Nanobody mutations against a Sphingomonas ANTAR domain protein

A lone phenylalanine sits among histidines, leucines and charged side chains in a helical site on the target, an ANTAR domain-containing protein from Sphingomonas. The binder is a nanobody of 117 residues. All structures and binding outcomes here are computer predictions, not laboratory measurements.

Target: MTHYTQADLEMADRHIAEGECHIVQQEALITRLRMHALSTEEAEKLLALFNSTQTGHRAHRVAIAAALEADALSADSDEVAPRFRDDRAP

Starting nanobody: QVQLQESGGGLVQPGGSLRLSCAASGSDLSGYVTGWYRQAPGKQRELVAAINIGGGTVYADSVKGRFTISRDNAKNTVYLQMNSLKPEDTAVYYCTAYPAGSPNDYWGQGTQVTVSS

Predicted complex (target, then binder):
């Protein structure tokens, strides 16, 4: 069903970058709470959710990148066969 | 930039129910952890619930079993079903998407929930 495009890859990269920011900010918050001897329990639960979400973003990017690479190889093989030697190296 | 609009707040008697909605525009929420915080007068803002795209959730202990967070990706909307409401749940409830650490806050304007006889 899903046909991936370069725009999907760019969106996945944005999500990963944003998720890294969320994690860094949440880790800084936890550090500040500990420095003031305040509870970190809620903040740590949310950090765990951010980490699990980031794992999902990275897996999604891997899937998109693999699909785009497979499409590019198929298009190269189909389109260029008569006039060039088949060169699949970058 | 995501823009968030909360709705569904109001006045309700103890034991009653409300459903809050948080509709997002400007960006798709599917890439974010989204959730609800609340702030009562004179108190610090506290986490109520959060949910990610995979359905993972976190709840504050004070609401666990009474509140349920959910999302409808087709509508780009997150819901908080609040049951068995208590006067202690009286607060302004804010929806948030946890975006990059921009100086611009990705909180909605808030919706008032008042639980009173």
């Amino acid at each position: 069903m899903t046909h991936y495009t370069q725009a999907d890859l760019e969106m996945a990269d944005r999500h990963i970058a944003e998720g890294e920011c969320h994690i860094v900010q949440q880790e800084a918050l936890i550090t500040r709470l500990r420095m003031h001897a305040l509870s970190t329990e809620e903040a740590e639960k949310l950090l765990a959710l951010f980490n699990s979400t980031q794992t999902g973003h990275r897996a999604h990017r891997v899937a998109i990148a693999a699909a785009l690479e497979a499409d590019a190889l198929s298009a190269d093989s189909d389109e260029v066969a008569p006039r060039f030697r088949d060169d699949r190296a970058p | 930039q995501v823009q968030l609009q909360e709705s569904g707040g109001g006045l309700v008697q103890p034991g009653g129910s409300l459903r809050l909605s948080c509709a997002a525009s400007g960006s798709d929420l599917s890439g974010y952890v989204t959730g609800w915080y609340r702030q009562a007068p004179g108190k610090q803002r506290e986490l109520v619930a959060a949910i990610n795209i995979g359905g993972g959730t976190v709840y504050a202990d004070s609401v666990k079993g009474r509140f349920t967070i959910s999302r409808d990706n087709a509508k780009n909307t997150v819901y908080l079903q609040m049951n068995s409401l208590k006067p202690e749940d009286t607060a302004v409830y804010y929806c948030t998407a946890y975006p990059a650490g921009s100086p611009n806050d990705y909180w909605g304007q808030g919706t008032q929930v008042t639980v009173s006889s």

Numbering runs sequentially along each chain, without an antibody scheme. Mutated residues always belong to the binder, and the residues they touch belong to the target. Each design is built from and compared with the working design, the best so far, which begins as the starting nanobody.

1. Q: The binder gets threonine in place of Ser30, leucine in place of Asn52 and phenylalanine in place of Tyr98. Ser30, in CDR1, grazes target His57. Asn52, in CDR2, packs on Leu49 and Thr53 and hydrogen-bonds to Thr53. Tyr98, in CDR3, lies against His22, Leu46 and Phe50, with a backbone hydrogen bond to His22. Is predicted binding at least as good?

A: No, it falls far short, and no reliable pose emerges. Leucine cannot make asparagine's side-chain hydrogen bonds, which may matter beside Thr53, but the mutations share the blame.

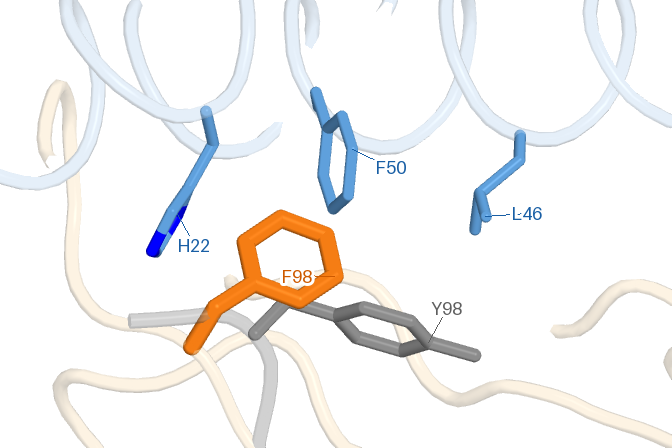
Phenylalanine in place of Tyr98, overlaid on the earlier pose near His22, Leu46 and Phe50, with the old side chain gray, the new one orange and target residues blue. Each close-up shows one of several predicted models, with close polar atoms joined by dashes; only those that persist from model to model count as bonds in the text.

2. Q: Leucine in place of Asn52 and phenylalanine in place of Tyr98 now come with arginine in place of Gly31, whose backbone hydrogen-bonds to target His57. Is the prediction better, worse or a tie?

A: Much worse, without a dependable pose. The mutations shared with design 1 are suspects, although bulky arginine could also crowd CDR1.

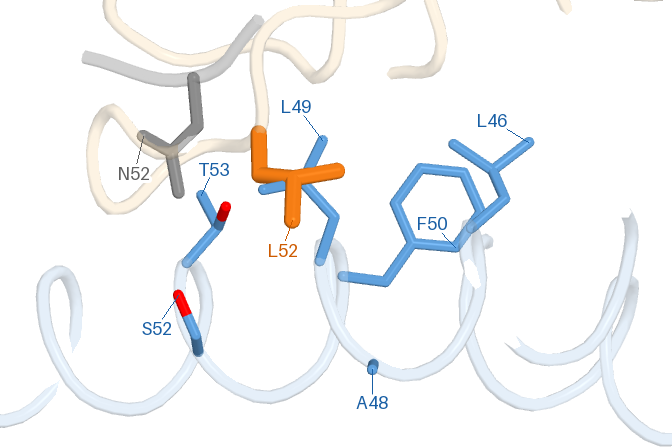
Leucine in place of Asn52, overlaid on the earlier pose near target Leu49 and Thr53.

3. Q: This design has alanine in place of Gly31, lysine in place of Tyr98 and arginine in place of Gly101. The first two positions contact target His57 and the patch around Phe50, respectively, while Gly101 in CDR3 brushes Cys21 and Gln25. Does predicted binding stay intact?

A: No, it is badly impaired, and the binder's placement is uncertain. Charged lysine is plausibly a poor substitute for a ring against greasy Leu46 and Phe50.

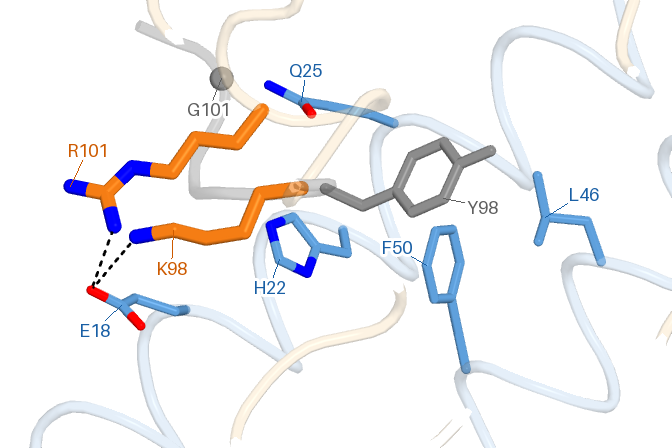
Lysine in place of Tyr98 and arginine in place of Gly101, near target Glu18, His22, Gln25 and Phe50.

4. Q: Take asparagine in place of Val33, serine in place of Gly56 and isoleucine in place of Tyr98. Val33 in CDR1 rests on target Leu49, Phe50 and Thr53, Gly56 in CDR2 skims Leu49, and Tyr98 covers His22, Leu46 and Phe50. Is the binder predicted to be stickier?

A: No, far less sticky, with no convincing pose. A polar amide and the loss of a broad ring may both weaken the packing around Phe50.

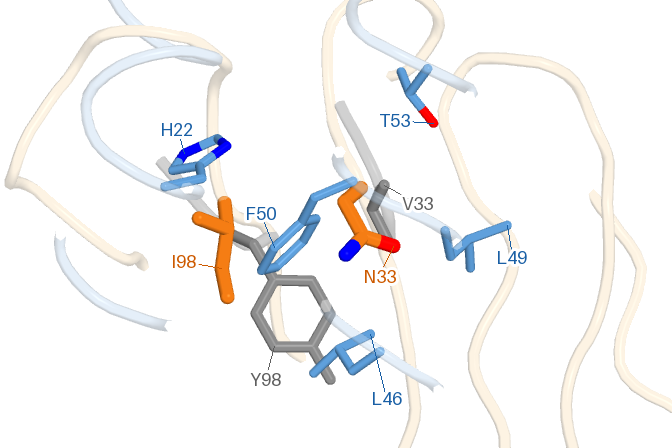
Isoleucine in place of Tyr98 and asparagine in place of Val33, overlaid on the earlier pose near target Leu46, Leu49 and Phe50.

5. Q: CDR1 receives tyrosine in place of Ser30, valine in place of Gly31 and phenylalanine in place of Tyr32. Ser30 and Gly31 lie by target His57, and Tyr32 packs on Glu18. Does predicted binding go down?

A: No, it goes up, and this becomes the working design. Tyr30 packs on His15, while Phe32 spreads across His15, Glu18, His22 and His57. Val31 makes no lasting contact, binder Val33 loses Thr53, and Tyr98 lets go of His22. Aromatic rings pack well against histidines, which probably outweighs those losses.

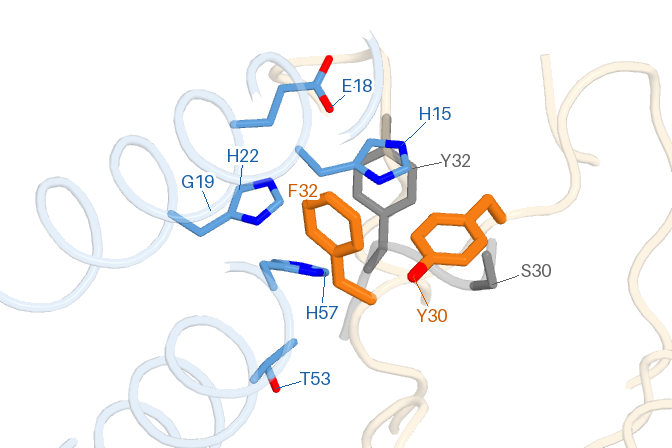
Phenylalanine in place of Tyr32 and tyrosine in place of Ser30, near target His15, Glu18, His22 and His57.

6. Q: Consider tyrosine in place of Phe32, lysine in place of Val58 and leucine in place of Tyr59. Phe32 sits among the target histidines. In CDR2, Val58 packs on Lys45 and Leu49, and the Tyr59 backbone hydrogen-bonds to Lys45. Does predicted binding improve or worsen?

A: It worsens sharply, and no trustworthy pose is found. Lysine may be repelled by target Lys45, though the added hydroxyl at 32 could also contribute.

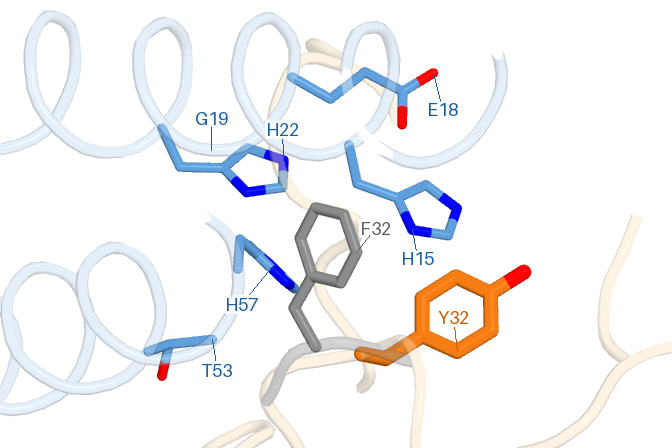
Tyrosine in place of Phe32, overlaid on the earlier pose near target His15, Glu18, His22 and His57.

7. Q: Here the binder has proline in place of Asp28, leucine in place of Asn52 and glutamate in place of Val58. Asp28 in CDR1 has no steady partner, Asn52 hydrogen-bonds to target Thr53, and Val58 leans on Lys45 and Leu49. Is it predicted to match the working design or beat it?

A: No, it falls well short, with its pose unresolved. Any attraction between glutamate and Lys45 apparently cannot offset the other changes, including the loss of Asn52's polar group.

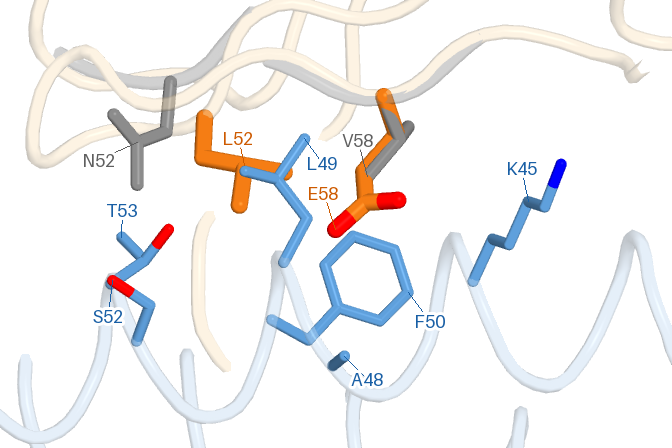
Leucine in place of Asn52 and glutamate in place of Val58, overlaid on the earlier pose near target Lys45, Leu49 and Thr53.

8. Q: The mutations are glycine in place of Asp28, aspartate in place of Gly56 and serine in place of Pro99. Asp28 makes no regular contact, Gly56 skims target Leu49, and Pro99 in CDR3 grazes His22. Is the prediction better, worse or a tie?

A: Much better, so all three mutations enter the working design. Asp56 hydrogen-bonds to target Ser52, while Gly28 stays free and Ser99 only grazes His22. The new bond is a likely contributor, though altered loop flexibility may also help.

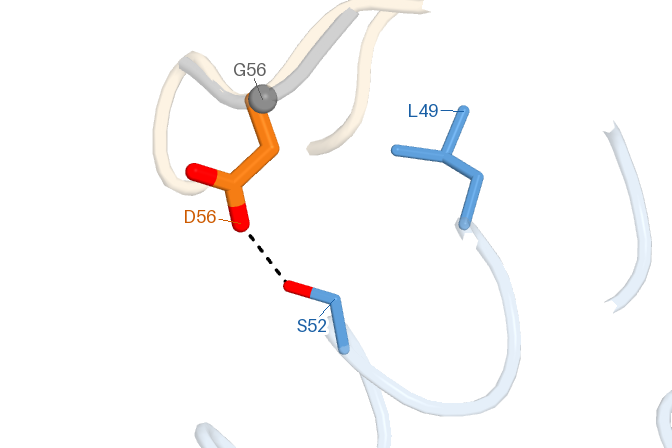
Aspartate in place of Gly56, near target Leu49 and Ser52.

9. Q: Try glycine in place of Val33, leucine in place of Asn52 and phenylalanine in place of Tyr98. Val33 packs on target Leu49 and Phe50, Asn52 on Leu49 and Thr53, and Tyr98 on Leu46 and Phe50. Is binding expected to remain intact?

A: No, it is severely impaired, leaving no credible pose. Glycine may open a gap over the hydrophobic patch, but the other two mutations have failed together before.

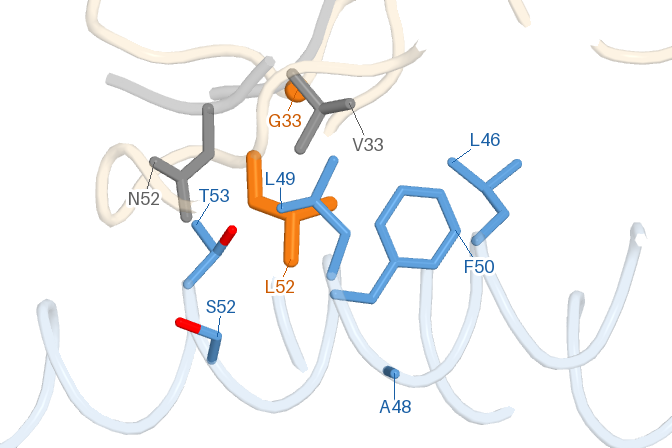
Leucine in place of Asn52 and glycine in place of Val33, overlaid on the earlier pose near target Leu49, Phe50 and Thr53.

10. Q: A hydroxyl moves between rings, with tyrosine in place of Phe32 and phenylalanine in place of Tyr98. Phe32 touches target His15, Glu18, His22 and His57, and Tyr98 touches Leu46 and Phe50. Does the modelled binder get stickier?

A: No, much less sticky. Phe98 keeps the same partners, whereas Tyr32 holds His22 and His57 and gains Thr53 but loses His15 and Glu18. That shift suggests a poorer fit at 32, without clearing Phe98.

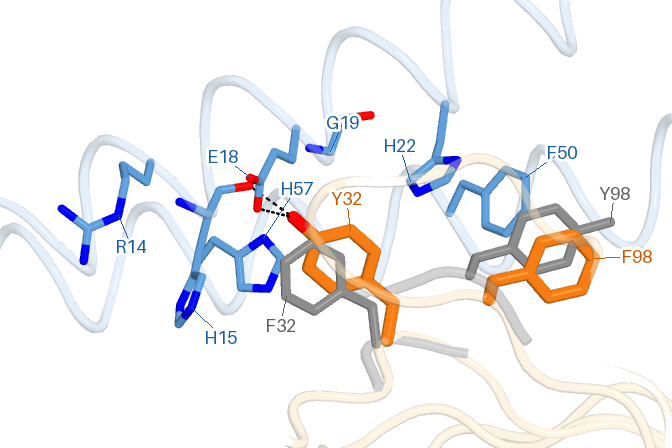
Tyrosine in place of Phe32 and phenylalanine in place of Tyr98, near target His15, Glu18, His22, Phe50 and His57.

11. Q: CDR3 takes isoleucine in place of Ser99, which brushes target His22, and proline in place of Asp105, which has no steady partner. Does predicted binding go down?

A: No, it rises, and both mutations join the working design. Neither new residue keeps hold of the target. Binder Tyr30 gains packing and a hydrogen bond with His57, while Tyr98 loses Leu46. The benefit looks indirect, perhaps through loop shape.

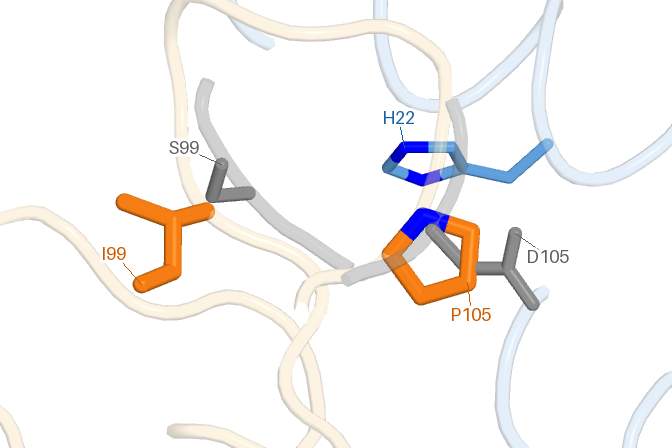
Isoleucine in place of Ser99 and proline in place of Asp105, with target His22.

12. Q: This design carries phenylalanine in place of Asn52, tyrosine in place of Val58 and phenylalanine in place of Tyr98. Asn52 hydrogen-bonds to target Thr53, Val58 packs on Lys45 and Leu49, and Tyr98 now meets His22 and Phe50. Does predicted binding improve or worsen?

A: It worsens greatly, with no reliable placement. The CDR2 rings may crowd Leu49, and phenylalanine at 52 cannot supply a side-chain hydrogen bond.

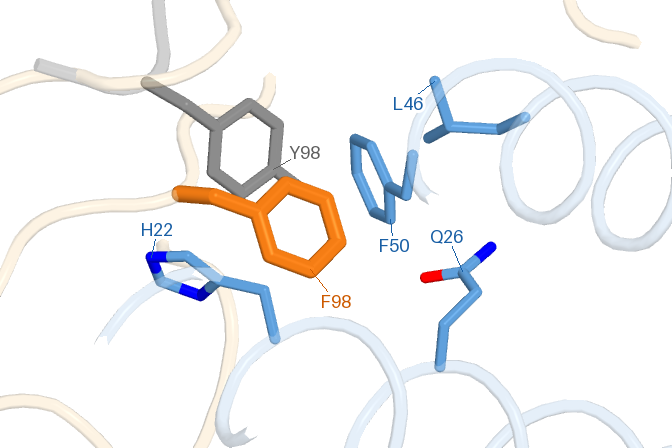
Phenylalanine in place of Tyr98, near target His22, Leu46 and Phe50.

13. Q: CDR2 gets serine in place of Asp56, which hydrogen-bonds to target Ser52, and serine in place of Tyr59, whose backbone bonds to Lys45. Is predicted binding at least as good?

A: Yes, it roughly matches, though the working design stays unchanged. Both hydrogen bonds survive. Position 56 seems not to need a charge, and a backbone bond at 59 can apparently do without the ring.

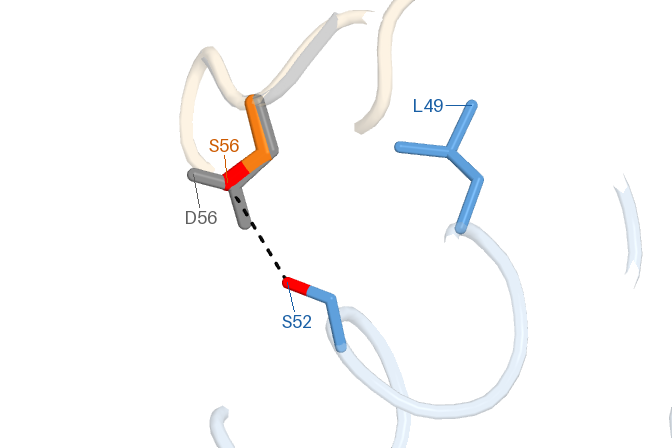
Serine in place of Asp56, near target Leu49 and Ser52.

14. Q: Combine tyrosine in place of Asn52, phenylalanine in place of Tyr98 and lysine in place of Ala100. Asn52 contacts target Leu49 and Thr53, Tyr98 contacts His22 and Phe50, and Ala100 in CDR3 lightly touches His15 and Glu18. Is the prediction better, worse or a tie?

A: Far worse, and the pose is uncertain. Tyrosine can hydrogen-bond but is probably too long to stand in for Asn52. Lysine's chance to pair with Glu18 brings no rescue.

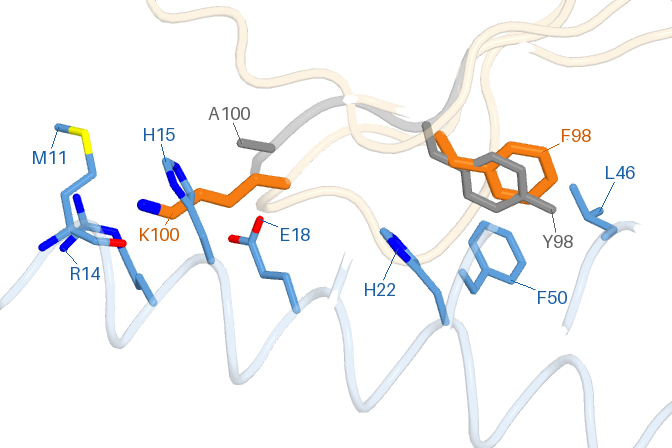
Phenylalanine in place of Tyr98 and lysine in place of Ala100, overlaid on the earlier pose near target His15, Glu18, His22 and Phe50.

15. Q: Now use serine in place of Tyr30, tyrosine in place of Phe32 and aspartate in place of Val58. Tyr30 spans target His15 and His57, Phe32 touches those plus Glu18, His22 and Thr53, and Val58 rests on Lys45 and Leu49. Does predicted binding stay intact?

A: No, it suffers heavily, with no dependable pose. Serine gives up aromatic cover of the histidines, and aspartate likely suits Leu49 poorly.

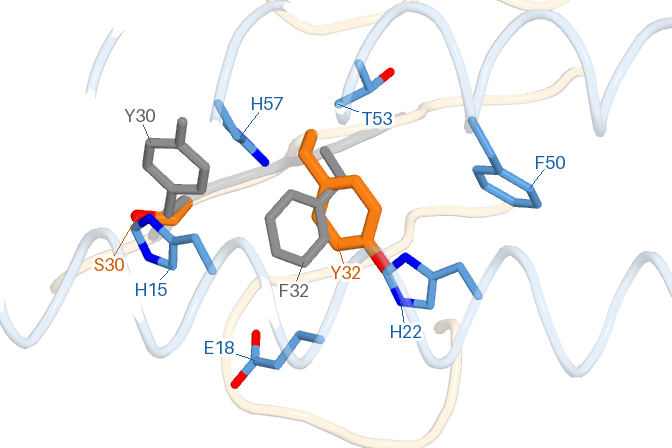
Tyrosine in place of Phe32 and serine in place of Tyr30, overlaid on the earlier pose near target His15, His22 and His57.

16. Q: The binder takes valine in place of Ile51, lysine in place of Ile53 and isoleucine in place of Gly101. In CDR2, Ile51 grazes target Leu49, and Ile53 grazes Thr53 and His57. The Gly101 backbone hydrogen-bonds to Glu18. Is it predicted to be stickier?

A: No, far less sticky. Val51 still grazes Leu49 and binder Asn52 regains packing on Thr53, but Lys53 and Ile101 make no stable contact. Branched isoleucine may prevent the backbone shape that lets glycine reach Glu18.

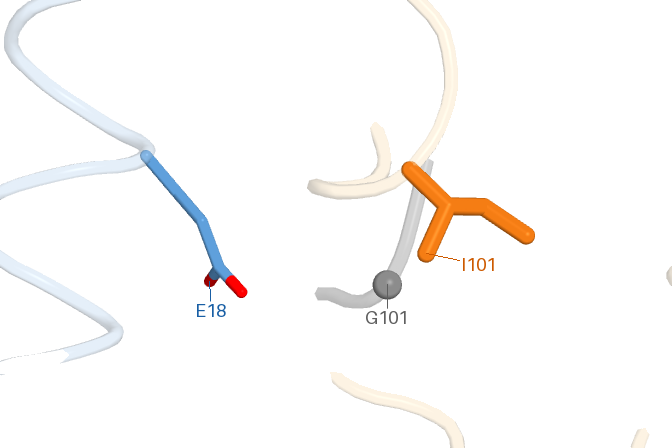
Isoleucine in place of Gly101, with target Glu18.

17. Q: Introduce aspartate in place of Tyr30, tryptophan in place of Phe32 and lysine in place of Val58. The old rings cover the target histidines, and Val58 packs on Lys45 and Leu49. Does predicted binding go down?

A: Yes, it drops steeply. Asp30 packs on and hydrogen-bonds to His15 but loses His57. Trp32 trades His15 and Glu18 for Gly19 and Phe50, and Lys58 keeps valine's partners. Binder Asn52 gains packing on Thr53 and Tyr98 on Leu46, while Val33 loses Leu49. The larger ring may shift CDR1, and Lys58 brings a like charge beside Lys45.

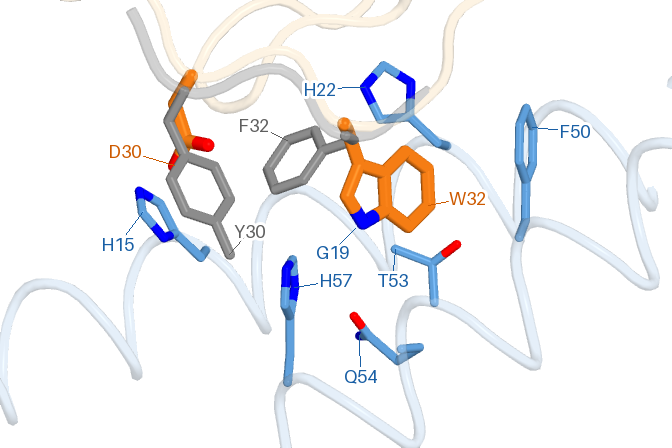
Tryptophan in place of Phe32 and aspartate in place of Tyr30, near target His15, Gly19, Phe50 and His57.

The best overall is design 11, predicted to bind far better than the start, with a confidently modelled interface. It carries Gly28, Tyr30, Val31, Phe32, Asp56, Ile99 and Pro105.

Final nanobody: QVQLQESGGGLVQPGGSLRLSCAASGSGLYVFVTGWYRQAPGKQRELVAAINIGGDTVYADSVKGRFTISRDNAKNTVYLQMNSLKPEDTAVYYCTAYIAGSPNPYWGQGTQVTVSS

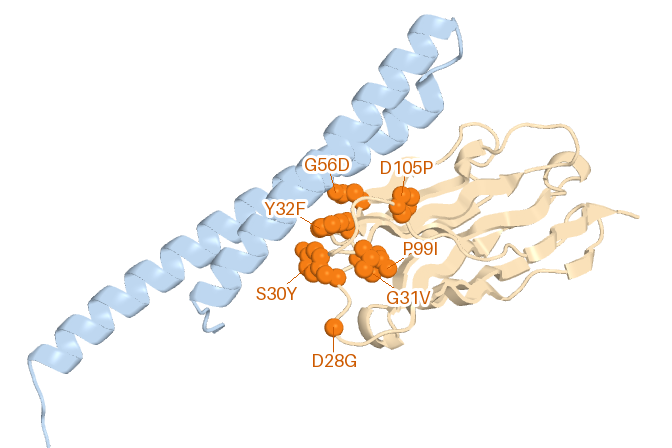
The final complex, with the target pale blue, the binder pale orange and side chains that differ from the start as orange spheres.

The predictions favor aromatic rings against this target's histidines: binder Tyr30 across His15 and His57, and Phe32 among His15, Glu18, His22, Thr53 and His57. They favor hydrophobic cover of target Leu49 and Phe50 by binder Val33, Val58 and Tyr98. Small polar side chains suit the nearby hydroxyls, with binder Asn52 bonding to target Thr53 and aspartate or serine at 56 bonding to target Ser52. The backbones of binder Leu47, Tyr59 and Gly101 hold target Glu42, Lys45 and Glu18, respectively, and framework Asp61 forms a salt bridge with Lys45.

The predictions argue against replacing Asn52 or Tyr98, enlarging Phe32, making Val33 polar or smaller, putting charge or a ring at 58, and adding bulk at 101. Every mutation was tested alongside others, so these preferences remain inferences from combinations.